Antibody recognition of a Vibrio helix-turn-helix protein

A surface crowded with charges of both signs is hard to bind, because each polar group stripped of water needs a new partner. This was the problem posed by a helix-turn-helix domain-containing protein from the Vibrio harveyi group, whose helices and loops mixed carboxylates with arginines and lysines. All structures and effects described here came from computation, and none from experiment.

Target sequence: MGVDTAIRMGMAKEKLSSSDMAGRCGVVRSTVSRWVNGKTTPSQEQQKEMAEIFRVKYNSFGGVSIRKSKPTYLD

Starting antibody Fv: VH: EVQLVESGGGLVQPGRSLKLSCLASGSIFEDYAMKWIRQAPGKGLEWVASISGLNGLTYYADTVKGRFTISRDNARNTLYLQMTSLRSEDTALYYCAATERYSKTYAILFWGPGTVVTVSS VL: EIVLTQSPTTMAASPGEKVTLNCLASSSVNYMTWYQQKSGASPKLWIYGTSNLASGVPNRFSGSGSGTSYSLAISSMEAEDVATYYCLHDWNIRTPTFGAGTKLELK

Predicted starting complex, target first:
């Protein structure tokens, strides 16, 4: 699984738009667009942060196990 | 609900070390990104360090890089701050804080009562 | 890094007055979080995701804004609202930036 596919899948699961993802990553929306379309690749540090956002362990971002944990106290 | 209780503060001389602890109870500790935030007497809130819940990522304020180390022991539900080479500017109330996440935002949801660190000759 | 500038630094309001506290970000962000801190107490989450009131926050409080400009408003000041209010944009573990705070006092 490529990094761009992993990002698209994580965003879909978490229901994050490109704008939401840009806000969480501290980048502009166009940077996220380039990532999800495979035009550029986020840094290893950014991929580890995305793993936190998507609630998965970072082993190899494109092939990591999905950790299921759920409730937010504010929901 | 999560309860956070800090300990390990005290009066120390400049150049000395302290290790702060924060015990979390209630919900699953490993789900939270944890932070240390400090407040000098009469001053505002200042972020010190963060550690992620899942992948062990750490970040530090420039004012403490190289001197402070944040760590966590998920088996003991405990967050730590190892402080070395302490300076008078480090005098503050140190809060343990837990960041909750949801679909679109993050927020610091839980704060402890804080532990006082005084660095004075 | 994003710098948050809160204004005014100190504000006094009479009971019943409308209060507006401002938070200006040096770059665009997509939400803002607000904390209330009373003298001698830990901060409390007050408003999250720009406009959502935390549990127990009175409905006279509201939050709004987008881009670089965010506000916390109180429709009718009450004595219990005396506190310092901080804005924060939290990127989970990255360098969170607190505003310097607005101290709200009773006139």
């Amino acid at each position: 699984m490529g990094v761009d596919t992993a990002i698209r899948m994580g965003m879909a699961k978490e229901k994050l738009s490109s704008s939401d993802m840009a806000g969480r990553c501290g980048v502009v929306r166009s940077t996220v667009s380039r990532w999800v379309n495979g035009k550029t690749t986020p840094s290893q540090e950014q991929q580890k942060e995305m793993a936190e956002i998507f609630r998965v362990k970072y082993n190899s971002f494109g092939g990591v196990s999905i950790r299921k944990s759920k409730p937010t106290y504010l929901d | 609900e999560v309860q956070l209780v800090e300990s390990g503060g005290g009066l120390v001389q400049p150049g000395r070390s302290l290790k702060l602890s924060c015990l979390a109870s209630g919900s699953i500790f490993e789900d939270y990104a944890m932070k240390w935030i400090r407040q000098a007497p009469g001053k505002g809130l200042e972020w010190v360090a963060s550690i992620s819940g899942l992948n062990g990522l750490t970040y530090y304020a420039d004012t403490v890089k190289g001197r402070f180390t944040i760590s966590r022991d998920n088996a003991r539900n405990t967050l730590y701050l190892q402080m070395t080479s302490l300076r008078s500017e480090d005098t503050a109330l140190y809060y343990c804080a837990a960041t909750e996440r949801y679909s679109k935002t993050y927020a610091i949801l839980f704060w402890g009562p804080g532990t006082v660190v005084t660095v004075s000759s | 890094e994003i710098v948050l500038t809160q204004s005014p630094t100190t504000m006094a309001a009479s009971p019943g007055e409308k209060v507006t506290l401002n938070c200006l970000a040096s770059s665009s962000v997509n939400y803002m979080t607000w904390y209330q801190q009373k003298s001698g107490a830990s901060p409390k989450l007050w408003i999250y995701g720009t406009s959502n009131l935390a549990s127990g926050v009175p409905n006279r409080f509201s939050g709004s804004g987008s881009g670089t400009s965010y506000s916390l408003a109180i429709s009718s000041m009450e004595a219990e609202d005396v506190a310092t209010y901080y804005c924060l944009h939290d990127w989970n573990i990255r360098t969170p930036t607190f505003g310097a705070g607005t101290k709200l006092e009773l006139k």

Antibody residues are marked HC (heavy chain) or LC (light chain) and numbered sequentially along each chain; unmarked residues are the target's. Initially, HC CDR2 lay against E52 and the following loop, HC CDR3 reached R24 and the target's tail, and LC CDR3 met R24 and E49. Each mutant was made from, and compared with, the best design so far, called the reference.

Mutant 1. With HC L54Y and LC N30R, binding was predicted to be better, and this mutant became the reference. LC N30 had only grazed the helical D20, whereas arginine reached it with a salt bridge. HC Y54 kept leucine's backbone hydrogen bond to E52, added one to K57, and packed against E52, R55, V56 and R67. Either the charge pair or the broad ring could have supplied the gain.

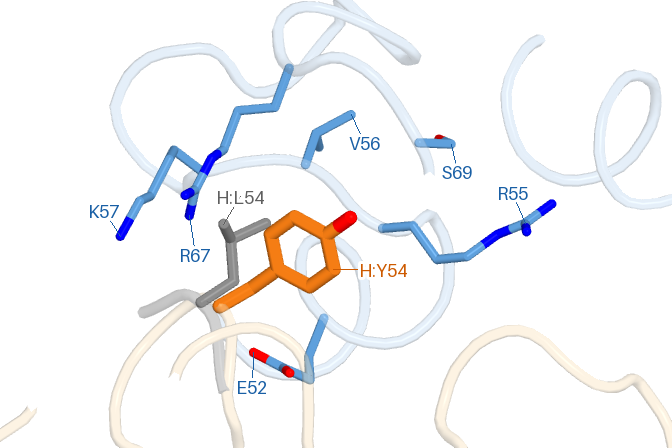
HC L54Y is shown near E52, R55, V56, K57 and R67, with the old side chain gray, the new one orange and target residues blue. In every panel, a dashed line is a polar contact in that particular model; some don't hold up in repeat predictions, and the text doesn't count them.

Mutant 2. The HC Y102R/A107V variant was predicted to bind about as strongly as the reference, which was retained. In CDR3, HC Y102 had rested against R55 and T72, and HC A107 had brushed L74. Neither replacement held a contact, suggesting that this tyrosine's packing was dispensable.

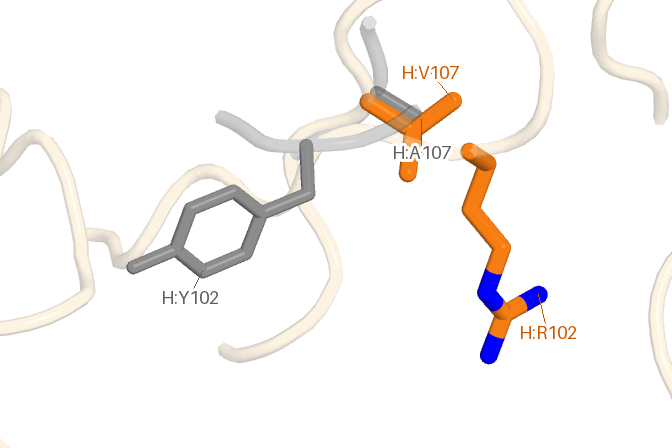
HC Y102R/A107V is shown with the old binder laid onto the new pose and no target residue near enough to draw.

Mutant 3. HC I28W with LC Y48V came out behind the reference in the prediction. The framework residue LC Y48 had packed against L74 and hydrogen-bonded to its backbone; valine, short and without a hydroxyl, did neither. HC position 28 had no lasting contact before or after, making the lost tyrosine the likelier cause.

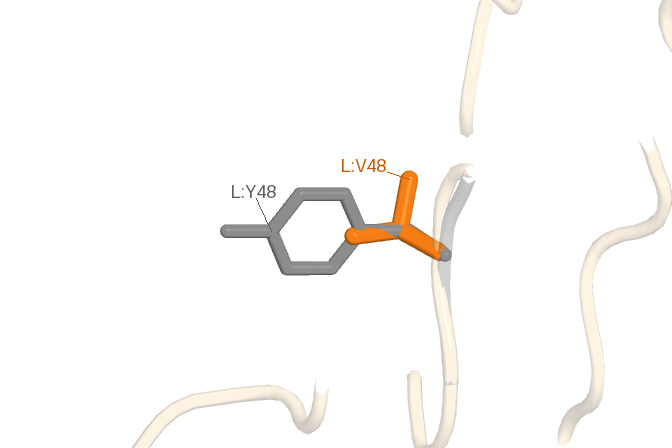
LC Y48V is shown with the old binder laid onto the new pose and no target residue within drawing range.

Mutant 4. HC Y102P with LC I93L produced weaker predicted binding. LC I93, in CDR3, had joined its backbone to that of R24 by a hydrogen bond and nestled against E49, E52 and I53. Leucine kept only the E52 contact. HC P102 exchanged packing against R55 and T72 for a backbone bond to R24, and the antibody shifted. Altered side-chain branching or proline's rigidity may have spoiled the fit.

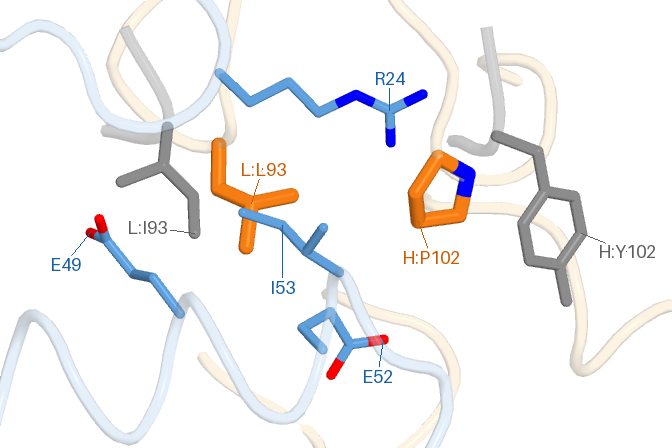
HC Y102P and LC I93L appear with R24, E49, E52 and I53, the old binder laid onto the new pose.

Mutant 5. With HC I28W and LC I93E, binding was expected to be far poorer. No reliable complex emerged, so the new contacts were unknown. Glutamate would have put a negative charge where isoleucine lay against E49 and E52, and repulsion was a more plausible explanation than the change at the noncontacting HC I28.

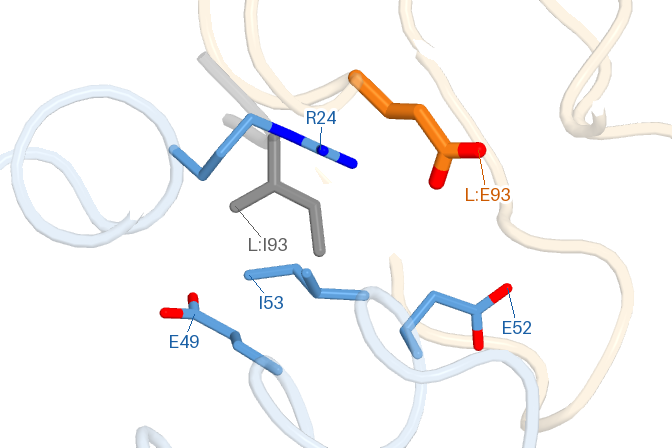
LC I93E is laid onto the earlier pose beside R24, E49, E52 and I53.

Mutant 6. The HC S27Y/I28V/N55K variant was predicted to bind far less strongly than the reference, and could not be placed with confidence. The two CDR1 residues had made no stable contact, but HC N55 had hydrogen-bonded to E52 and to the backbones of V56 and Y58. Its compact amide could both donate and accept such bonds. Lysine, longer and only a donor, probably could not substitute, despite the nearby acid.

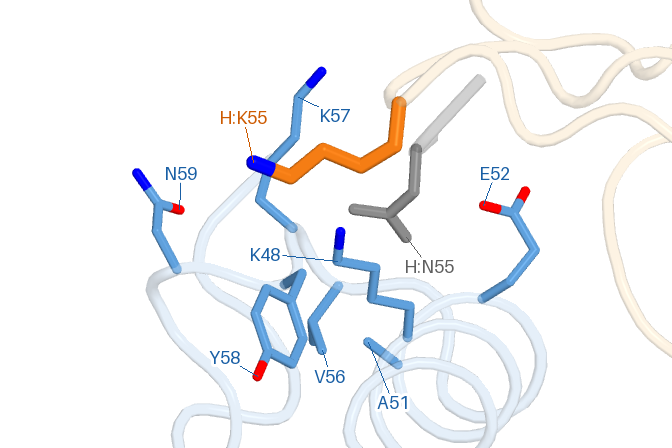
HC N55K is laid onto the earlier pose among K48, E52, V56, K57 and Y58.

Mutant 7. HC E30S/Y54Q with LC W91S was computed to fall behind the reference. The tryptophan had covered L16, D20, G23 and R24, whereas serine merely skimmed the last two. HC Q54 only grazed K57, and HC S52 lost its hydrogen bond to E52. With HC position 30 out of contact in both designs, removal of the two aromatic surfaces probably explained the decline.

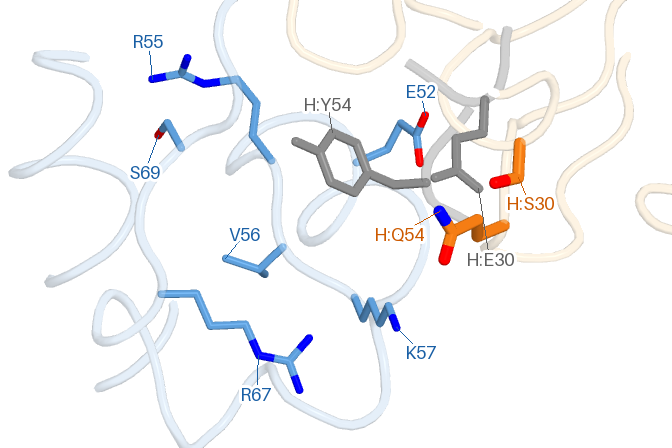
HC E30S/Y54Q is shown with E52, R55, V56, K57 and R67.

Mutant 8. HC E100D/S103N with LC R30G gave weaker modelled binding. Glycine abolished the salt bridge to D20. HC E100 had packed against T72 and Y73 and bonded to the Y73 backbone, while HC S103 had touched T72. Their replacements kept none of this, and the antibody moved. The cost of the lost salt bridge could not be separated from that of the CDR3 changes.

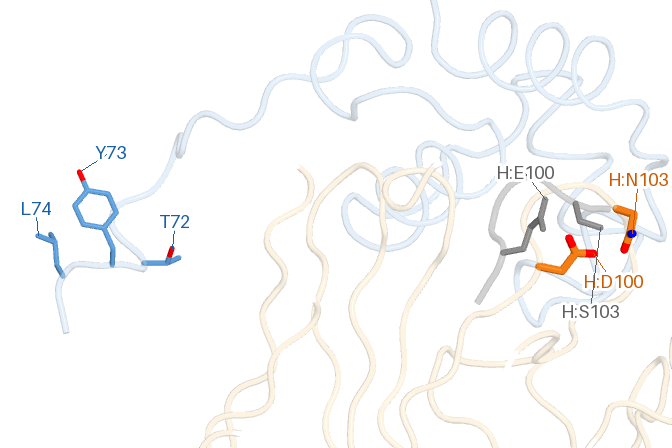
HC E100D/S103N is shown with T72, Y73 and L74.

Mutant 9. With HC E100D/Y102K/L109S, binding was predicted to be poorer. Aspartate again released T72 and Y73, lysine scarcely reached R55, and serine gave up leucine's nonpolar contact with Y73 and L74. The pose changed, and HC L57 and HC Y59 lost interactions with E49, as did LC W91 with R24. The combined CDR3 changes apparently disturbed the wider interface.

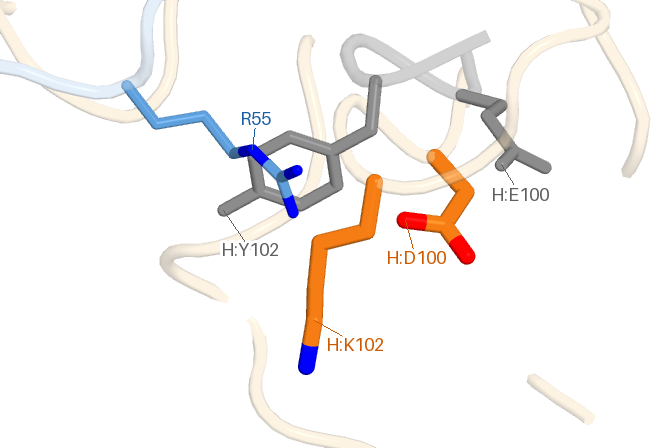
HC E100D/Y102K appears with R55, the old binder laid onto the new pose.

Mutant 10. The variant carrying HC G53D/Y106I and LC Y48S was expected to bind less strongly than the reference. HC G53 had made a backbone hydrogen bond to E52; aspartate instead confronted it with a like charge. In the shifted complex, HC S52 and HC Y54 also lost their bonds to E52. Repulsion probably contributed, but HC I106 also gave up tyrosine's hydrogen bond and packing with R24, and LC S48 lost L74.

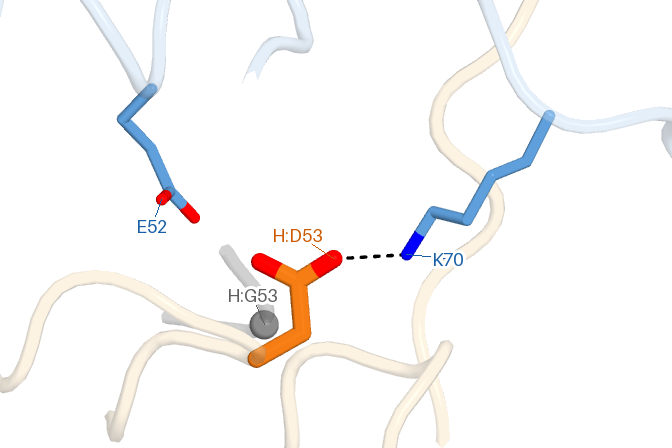
HC G53D is shown with E52 and K70.

Mutant 11. HC E30D/T105Y came out ahead in the prediction and became the reference. Neither acid at HC position 30 held the target. HC T105 had brushed L74, and tyrosine brushed both L74 and D75. These faint contacts did not explain the gain.

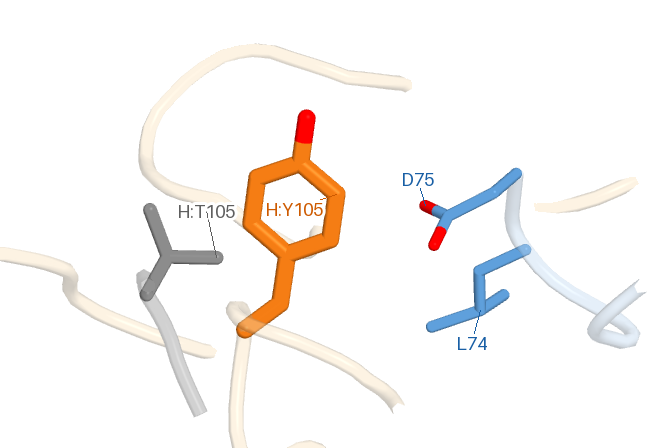
HC T105Y is shown with L74 and D75.

Mutant 12. HC D31E/L57H/Y106N produced much weaker predicted binding. HC E31 preserved a salt bridge to K70, but histidine packed against E45 and K48 where leucine had covered K48 and E49. Asparagine lost the tyrosine's hold on R24. HC G53, HC Y54 and HC N55 all lost backbone bonds to E52, so the large decline may have reflected damage around both R24 and E52.

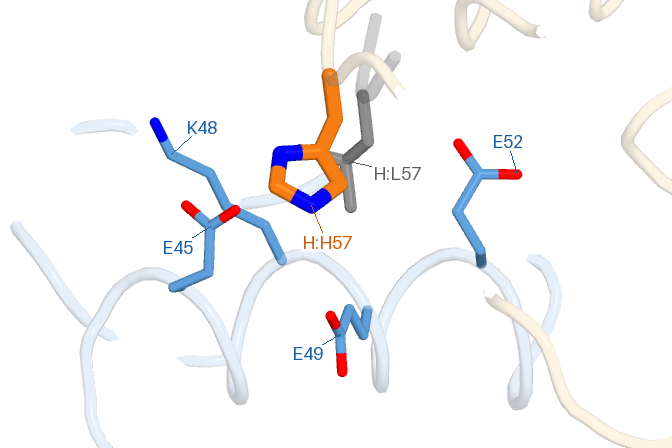
HC L57H is shown with E45, K48, E49 and E52.

Mutant 13. With HC Y54L and LC W91F/I93F, binding was expected to be far poorer. LC F91 touched G26 instead of D20, G23 and R24, LC F93 retained only E52, and both positions lost their backbone bonds to R24. HC L54 kept the bond to E52 but not that to K57. Hydrophobicity alone seemed insufficient in LC CDR3, where shape probably helped position the backbone.

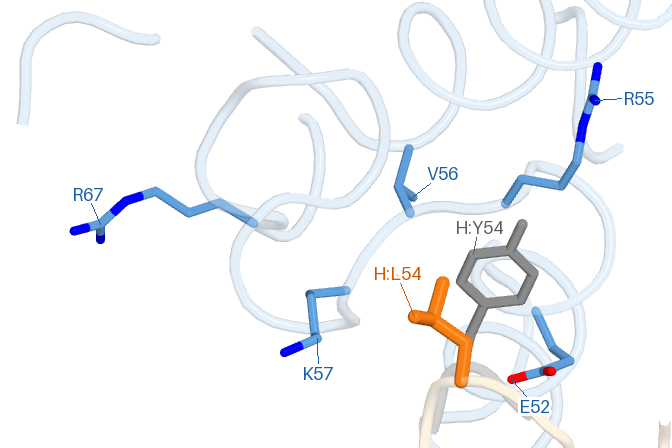
HC Y54L is shown with E52, R55, V56, K57 and R67.

Mutant 14. The HC L57I/Y102F/Y106M variant was predicted to bind far less strongly than the reference, and yielded no trustworthy pose. In that reference, HC Y102 hydrogen-bonded to K70 and HC Y106 to R24; both replacements lacked the hydroxyl. Isoleucine also changed the shape offered to K48 and E49. Each mutation looked mild, and their separate costs remained unresolved.

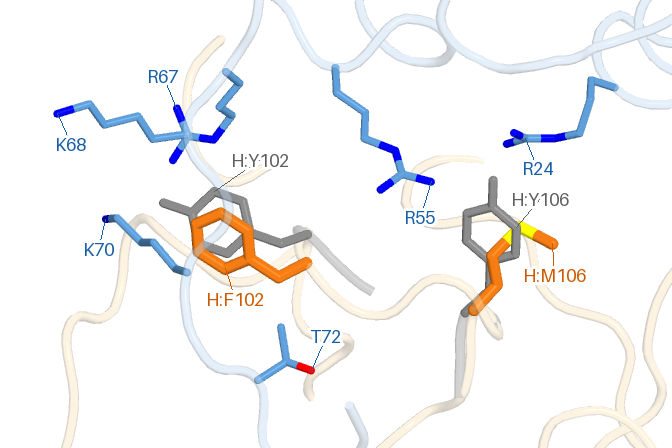
HC Y102F/Y106M is laid onto the earlier pose near R24, R55, R67 and K70.

Mutant 15. HC Y54L with LC M32I was computed to be about level with the reference, which was retained. Leucine again lost the backbone bond to K57 but kept that to E52 and packed along R55, V56 and K57. LC position 32 stayed out of contact. This tolerance pointed to the LC mutations as the likelier causes in mutants 1 and 13.

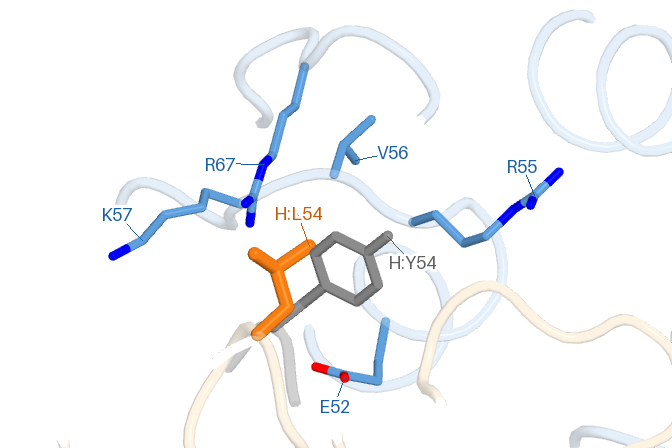
HC Y54L appears beside E52, R55, V56, K57 and R67.

Mutant 16. HC E100D/R101T/S103T produced tighter predicted binding and became the reference. HC R101 had stood close to the like-charged R67, whereas neutral threonine only grazed R55, as did HC T103. Relief of repulsion was a plausible cause, though not isolated. HC D100 again lost T72 and Y73, suggesting that this loss alone had not accounted for mutants 8 and 9.

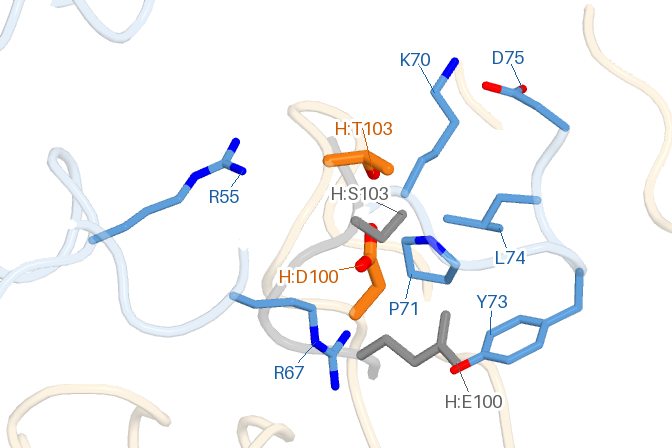
HC E100D/S103T is shown with R55, R67, K70, Y73, L74 and D75.

Mutant 17. With HC Y102P/Y106T/L109A, binding was predicted to be poorer. Proline, which has no backbone NH, lost the backbone hydrogen bond to R55. Threonine barely reached R24, which HC Y106 had held through both packing and a hydrogen bond, and the antibody shifted. HC L109 had no stable contact by this stage, nor did alanine, so the two tyrosine replacements were the likelier causes.

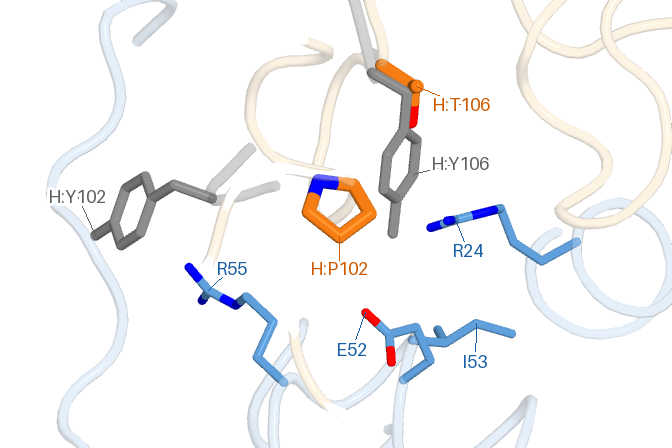
HC Y102P/Y106T appears with R24, E52, I53 and R55, the old binder laid onto the new pose.

The best design was mutant 16, which carried HC E30D/L54Y/E100D/R101T/S103T/T105Y and LC N30R. It was predicted to bind far better than the starting antibody, with moderate confidence in the modelled interface.

Final sequence: VH: EVQLVESGGGLVQPGRSLKLSCLASGSIFDDYAMKWIRQAPGKGLEWVASISGYNGLTYYADTVKGRFTISRDNARNTLYLQMTSLRSEDTALYYCAATDTYTKYYAILFWGPGTVVTVSS VL: EIVLTQSPTTMAASPGEKVTLNCLASSSVRYMTWYQQKSGASPKLWIYGTSNLASGVPNRFSGSGSGTSYSLAISSMEAEDVATYYCLHDWNIRTPTFGAGTKLELK

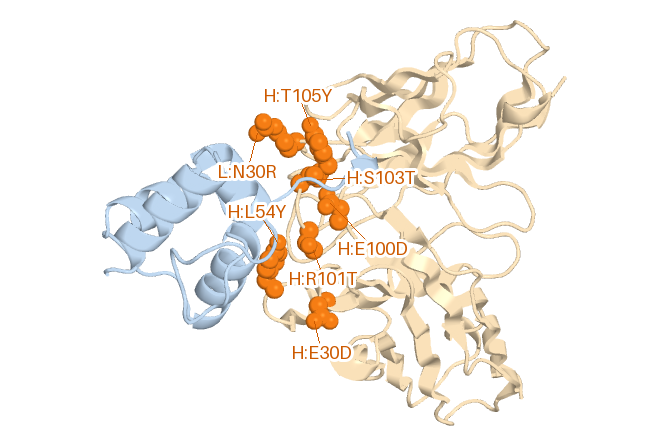
The final complex is shown with the target pale blue, the binder pale orange and side chains that differ from the start as orange spheres.

The predictions favored a binder that engaged two regions, although the grouped mutations left individual contributions inferred. Around E49, E52 and the following loop, they favored compact hydrogen-bonding residues at HC S52, HC G53 and HC N55, with tyrosine or leucine at HC position 54. E49 was met by packing from HC L57, a hydrogen bond from HC Y59 and the positive charge of LC R94. Around D20 and R24, they favored a long cation at LC R30, a broad ring at LC W91 and a hydroxyl-bearing ring at HC Y106, with the branched LC I93 linking the two regions.

The predictions also favored keeping LC Y48, and tolerated a neutral residue in place of HC R101 near R67, possibly with benefit. They disfavored designs that brought acids close to E52, put lysine at HC position 55 or proline at HC position 102, or replaced the aromatic side chains that lay against R24.